The target is the CS domain of mouse NudC domain-containing protein 2.

Target sequence: CGTPWGQWYQTLEEVFIEVQVPPGTRAQDIQCGLQSRHVALAVGGREILKGKLFDSTIADEGTWTLEDRKMVRIVLTKTKRDAANCWTSLL

Starting minibinder sequence: MSERRRKEIRAHRYFREIKRAIRAGDKERGREIARQAAREGLEDILEDIASNNGDSPELLEVVREGLRD

The two are predicted to dock like this:
Amino acid sequence: CGTPWGQWYQTLEEVFIEVQVPPGTRAQDIQCGLQSRHVALAVGGREILKGKLFDSTIADEGTWTLEDRKMVRIVLTKTKRDAANCWTSLL
Amino acid sequence: MSERRRKEIRAHRYFREIKRAIRAGDKERGREIARQAAREGLEDILEDIASNNGDSPELLEVVREGLRD
């Protein structure tokens, strides 16, 4: 699923969020908050993504990385893993 | 492109399993999971994940010890 800032996609158990960031961005420039049903990402104080998730996730298992100084990947673990529980939107 | 994404995703999954192992009181399992990640060439990625998402000295120690073996 494409967005103005990148894309997101999912598996049965996980949600992946890939956010394009300016070239030269360093990990110290990133503010990322991952809670059970909320996500927030800002780069250099500029908010790129913030909102309530479609469904809940396991807060303690959410992670983020900065790949090649140009993309942030957020990985979230769904609490509901049934095939009927496919997310139809990120937020 | 596709291979790099797969490596990143596997490293995130390994990190999560290490956290689960430590929460279960099994630090040796956590170290073994980190060793497996290193065998797959994921050590740099896993270290980056731990640096950005690890907030406990125990978690970081387990990751780093496993990566050194």

All structures and outcomes described here are computed predictions, not measurements.

The first candidate is E8T/I9R/H12Q, in the binder's first helix. E8 pairs with target R73, I9 rests against target F16, and H12 hydrogen-bonds to target T63 and T65. In silico it ties with the starting design, which remains the parent. R9 forms salt bridges with target E18 and E67, and Q12 bonds to target T63 and R73, but T8 merely touches target T65. Gains and losses may cancel.

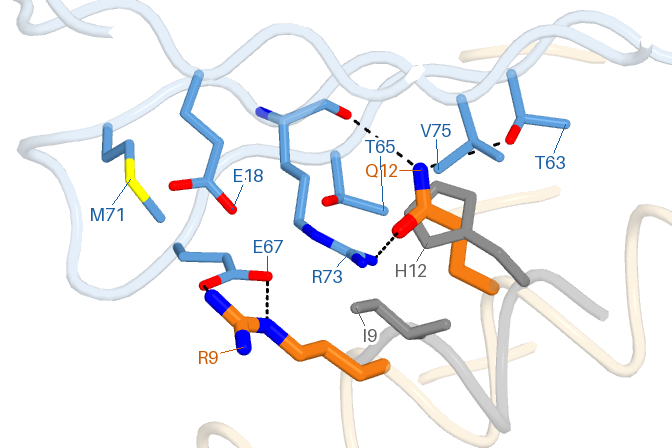
I9R and H12Q, with old side chains gray, new ones orange, and target residues including E18, T63, E67 and R73 blue. Each close-up shows one of several predicted models, with close polar atoms joined by dashes; a bond that most other predictions lack is treated as absent in the text.

R4E reverses a first-helix charge that pairs with target E67 and D68. Computed performance is essentially unchanged. E4 now faces like charges, so the original salt bridges probably contribute little.

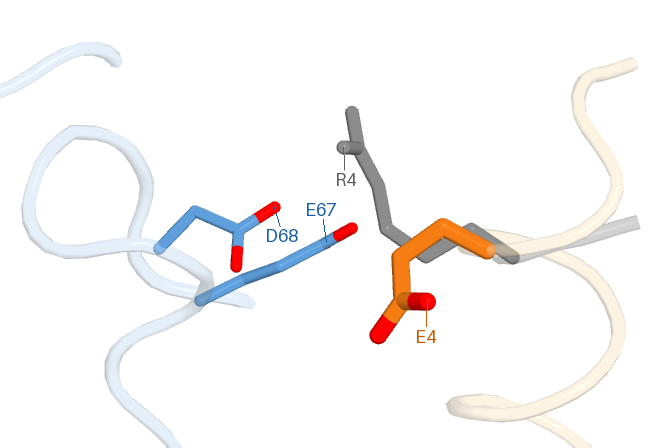
R4E beside target E67 and D68.

I9R/H12Q again replaces the residues touching target F16, T63 and T65, this time retaining E8. It outperforms the parent in silico and takes its place. R9 bridges target E18 and E67, while the Q12 amide bonds to target T63 and R73, including the latter's backbone. These polar groups seem to suit the exposed strands, though neither swap can be credited alone. Comparison with the first candidate suggests that E8T offset their benefit.

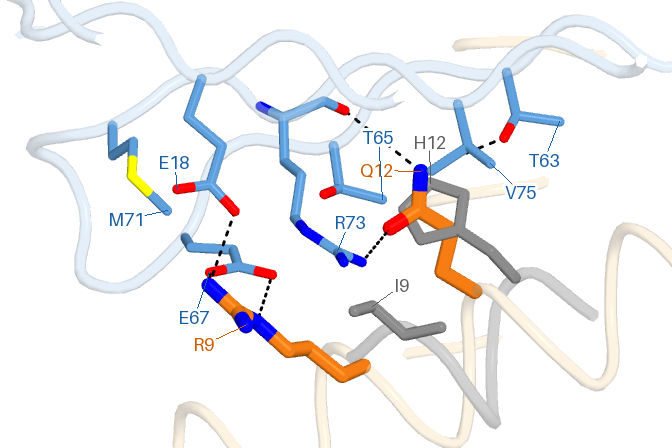
I9R and H12Q among target E18, T63, T65, E67 and R73.

K19L/R68N replaces a first-helix lysine bonded to the backbone of target D60 and G62, and a fourth-helix arginine with no lasting target contact. The prediction is a draw, and the parent stays. L19 lies against target E61, perhaps making up in packing for the lost hydrogen bonds.

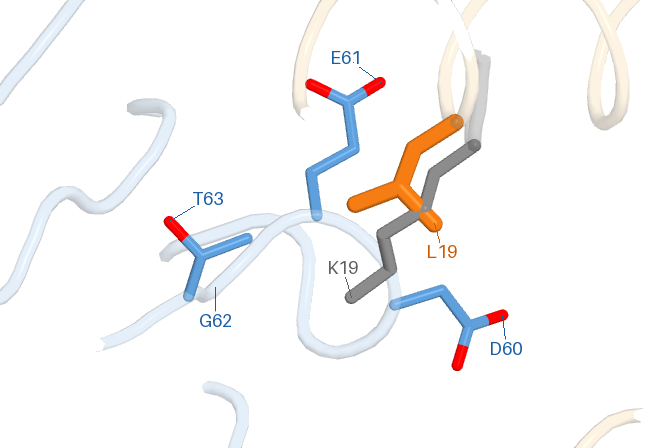
K19L near target D60, E61 and G62.

K19L/I33V/L59V removes the same backbone-bonding lysine and shortens two residues outside the interface, in the second and fourth helices. This combination outperforms in silico and becomes the parent. L19 again meets target E61, and binder R23 gains contact with target I58. Since K19L brought no gain alongside R68N, the valines may help by adjusting how the helices sit, but neither is tested alone.

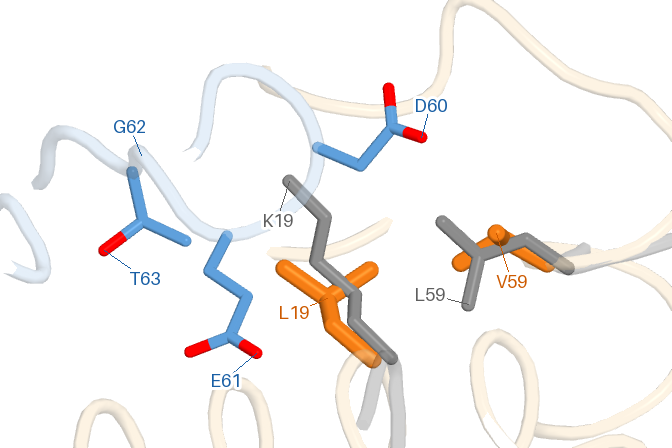
K19L and L59V, with target D60, E61, G62 and T63.

D69Q neutralizes the side chain of the binder's terminal residue, which has no stable target partner. The candidate outperforms its parent computationally and is carried forward. Q69 finds no partner either, so contacts do not explain the gain. Losing a negative charge might ease the approach to this acidic surface.

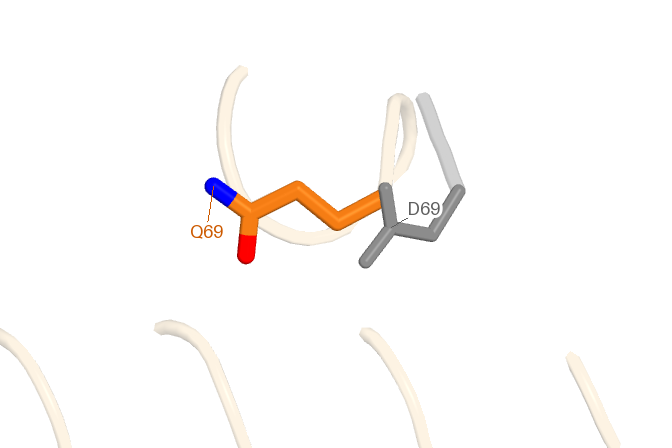
D69Q, with no target residue close enough to draw.

R23F puts an aromatic ring where a first-helix arginine touches target I58 and forms salt bridges with target D60 and E61. It underperforms by a wide margin in silico and is dropped. The binder can no longer be placed reliably on the target, plausibly because phenylalanine offers the acidic pair no complementary charge.

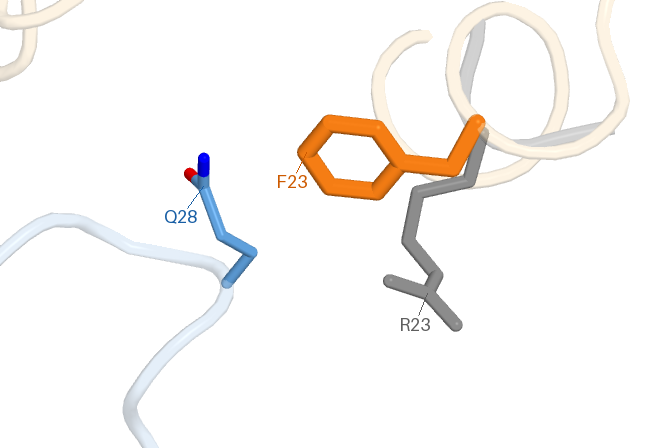
R23F near target Q28, with the old binder overlaid on the new pose.

R9W replaces the arginine bridging target E18 and E67. This candidate probably underperforms in silico, so R9 stays. Tryptophan hydrogen-bonds to target E67 and leans on target R73, but cannot form salt bridges. Binder Q12 also loses bonds to target T65 and the R73 backbone, suggesting that the bulky ring disturbs its neighbor.

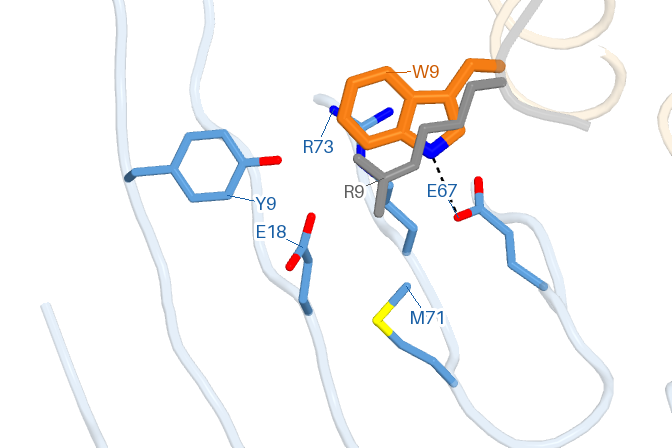
R9W among target Y9, E18, E67 and R73.

E8A/L19K/A24R alters the first helix, where E8 touches target E67 and the D68 backbone, L19 touches target E61, and A24 has no partner. The computation suggests that it underperforms, with some doubt, and it is set aside. K19 regains its backbone bonds, but neither A8 nor R24 engages the target, and binder R23 loses target I58. No single swap can be blamed.

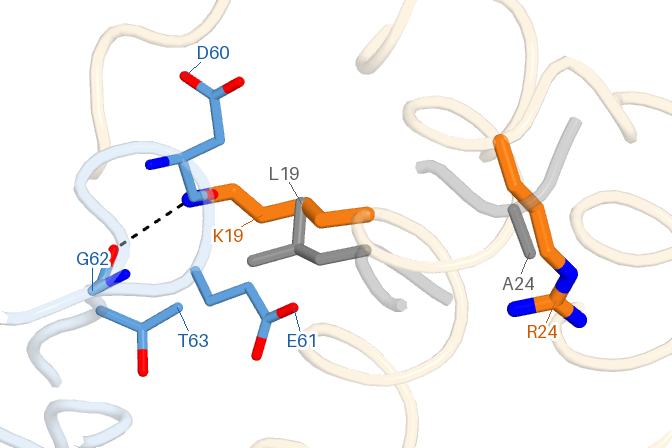
L19K and A24R, with target D60, E61 and G62.

R13K keeps the positive charge of a first-helix residue paired with target E14. Candidate and parent come out level in silico, and the parent is kept. K13 makes no persistent contact, so this salt bridge appears dispensable, perhaps because binder R16 also pairs with target E14.

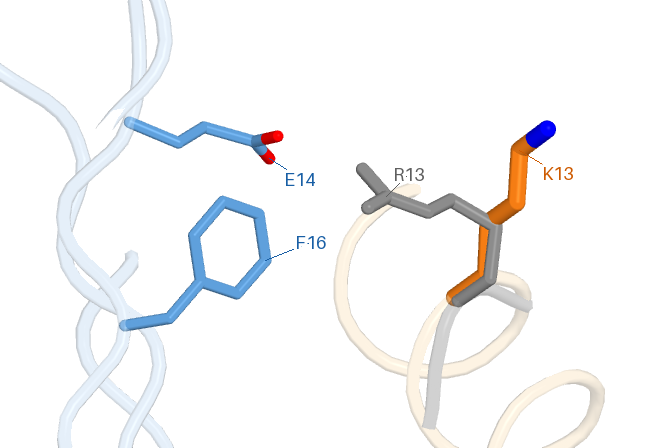
R13K beside target E14 and F16.

R16T shortens that first-helix arginine, which also hydrogen-bonds to target T77 and the backbone of target E61 and V75. Predicted performance holds steady, and the swap is not adopted. T16 only grazes target E14, E61 and T63. The contacts do not explain this tolerance, a reminder that a well-connected residue need not be essential.

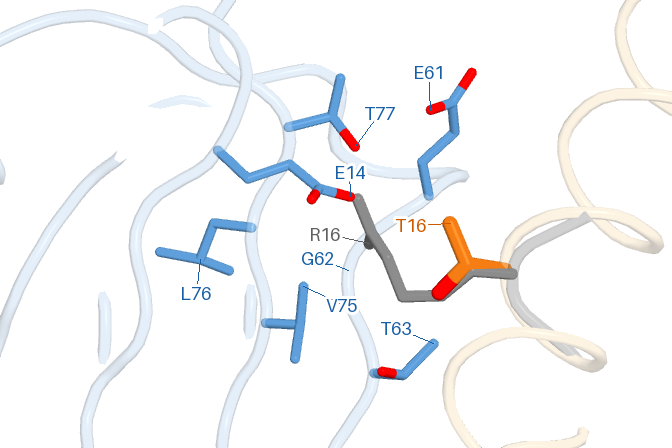
R16T among target E14, E61, T63, V75 and T77.

R23K changes the arginine that contacts target I58, D60 and E61. It matches the parent in silico without replacing it. K23 gives up the packing but preserves salt bridges to both acids. Set against R23F, this suggests that positive charge matters more here than arginine's particular shape.

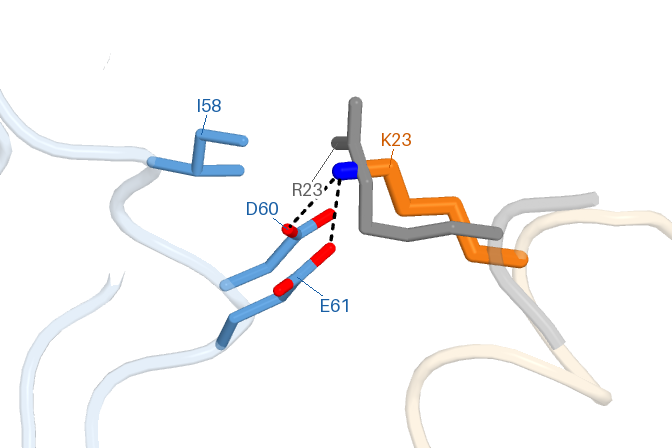
R23K facing target I58, D60 and E61.

E8L/R9W/E28A replaces two residues that touch target E67, plus a second-helix glutamate outside the interface. In silico the candidate underperforms heavily and is discarded. L8 lies against target T65 and E67 but lacks the bond to the D68 backbone, while W9 again forfeits the arginine's salt bridges. The drop is more pronounced than with R9W alone, implicating E8L, E28A or their combination with tryptophan. Adjacent hydrophobic residues may suit this charged patch poorly.

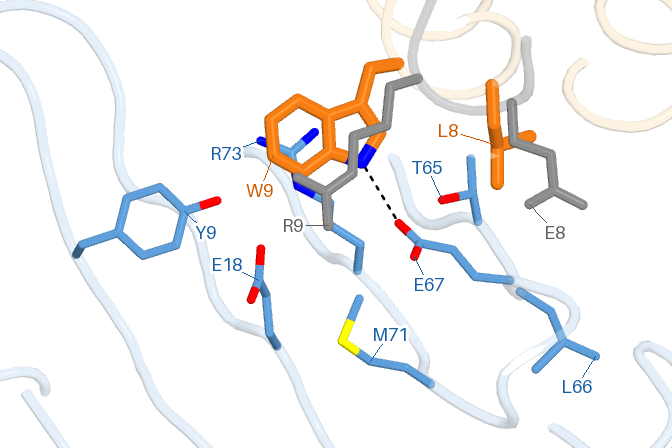
E8L and R9W among target E18, T65, E67 and R73.

R4N replaces a first-helix arginine that, in the current parent, no longer holds any target residue consistently. It slightly outperforms in silico and becomes the parent. N4 hydrogen-bonds to target D68, so a short, neutral amide may fit beside this loop a little better.

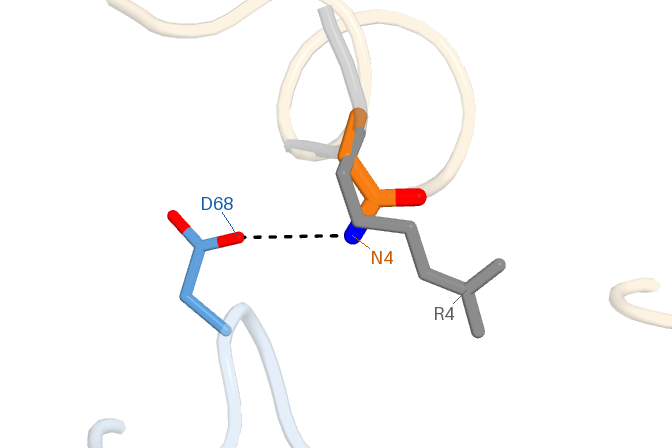
R4N beside target D68.

K7R/E8T/R13E changes three first-helix residues, of which only E8 now engages the target, at E67 and the D68 backbone. The candidate underperforms slightly in the prediction and is not kept. T8 touches target T65 and E67 without the backbone bond, while R7 and E13 find no partners. The lost bond or the charge reversal near an acidic surface could be responsible.

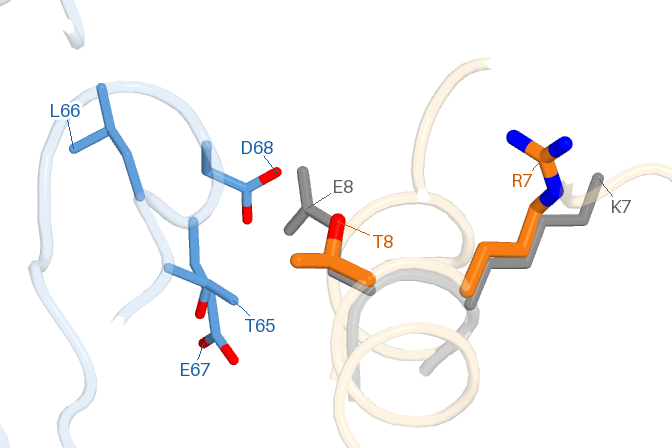
K7R and E8T, with target T65, E67 and D68.

E43A/R68N removes charges from the third and fourth helices, neither in regular contact with the target. Computed performance hardly moves, and the parent stands. Both new residues stay clear of the target, and net charge is preserved, which may explain the tie. Binder N4 loses its bond to target D68 at no evident cost.

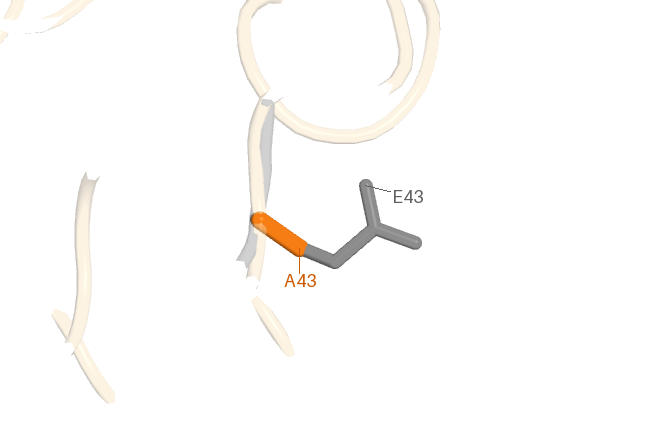
E43A, with no target residue within drawing range.

The best design carries R4N/I9R/H12Q/K19L/I33V/L59V/D69Q. It far outperforms the starting design in silico, and its interface is predicted with confidence.

Final sequence: MSENRRKERRAQRYFREILRAIRAGDKERGREVARQAAREGLEDILEDIASNNGDSPEVLEVVREGLRQ

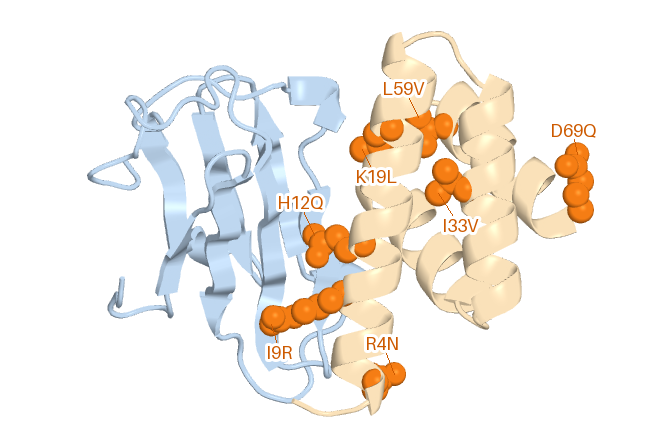
The final complex, with the target pale blue, the binder pale orange, and side chains that differ from the start as orange spheres.

The predictions favor a binder whose first helix presents positive charges to the target's acidic patches and hydrogen-bonding groups to the strands between them. Position 23 calls for arginine or lysine facing target D60 and E61. R9, bridging target E18 and E67, is favored together with Q12, which bonds to target T63, T65 and R73. Glutamate is the best-supported choice at position 8, and asparagine at position 4 adds a little. Positions 13 and 16 tolerate lysine and threonine, respectively.

In the model, binder R5 and R20 supply further salt bridges, L19 touches target E61, and binder F15, I49, N52 and N53 cover target T63 through T65, although none of these is tested alone. Swaps outside the interface, such as D69Q, can also help. The predictions argue against phenylalanine at position 23, probably against tryptophan at position 9, and strongly against that tryptophan combined with E8L/E28A.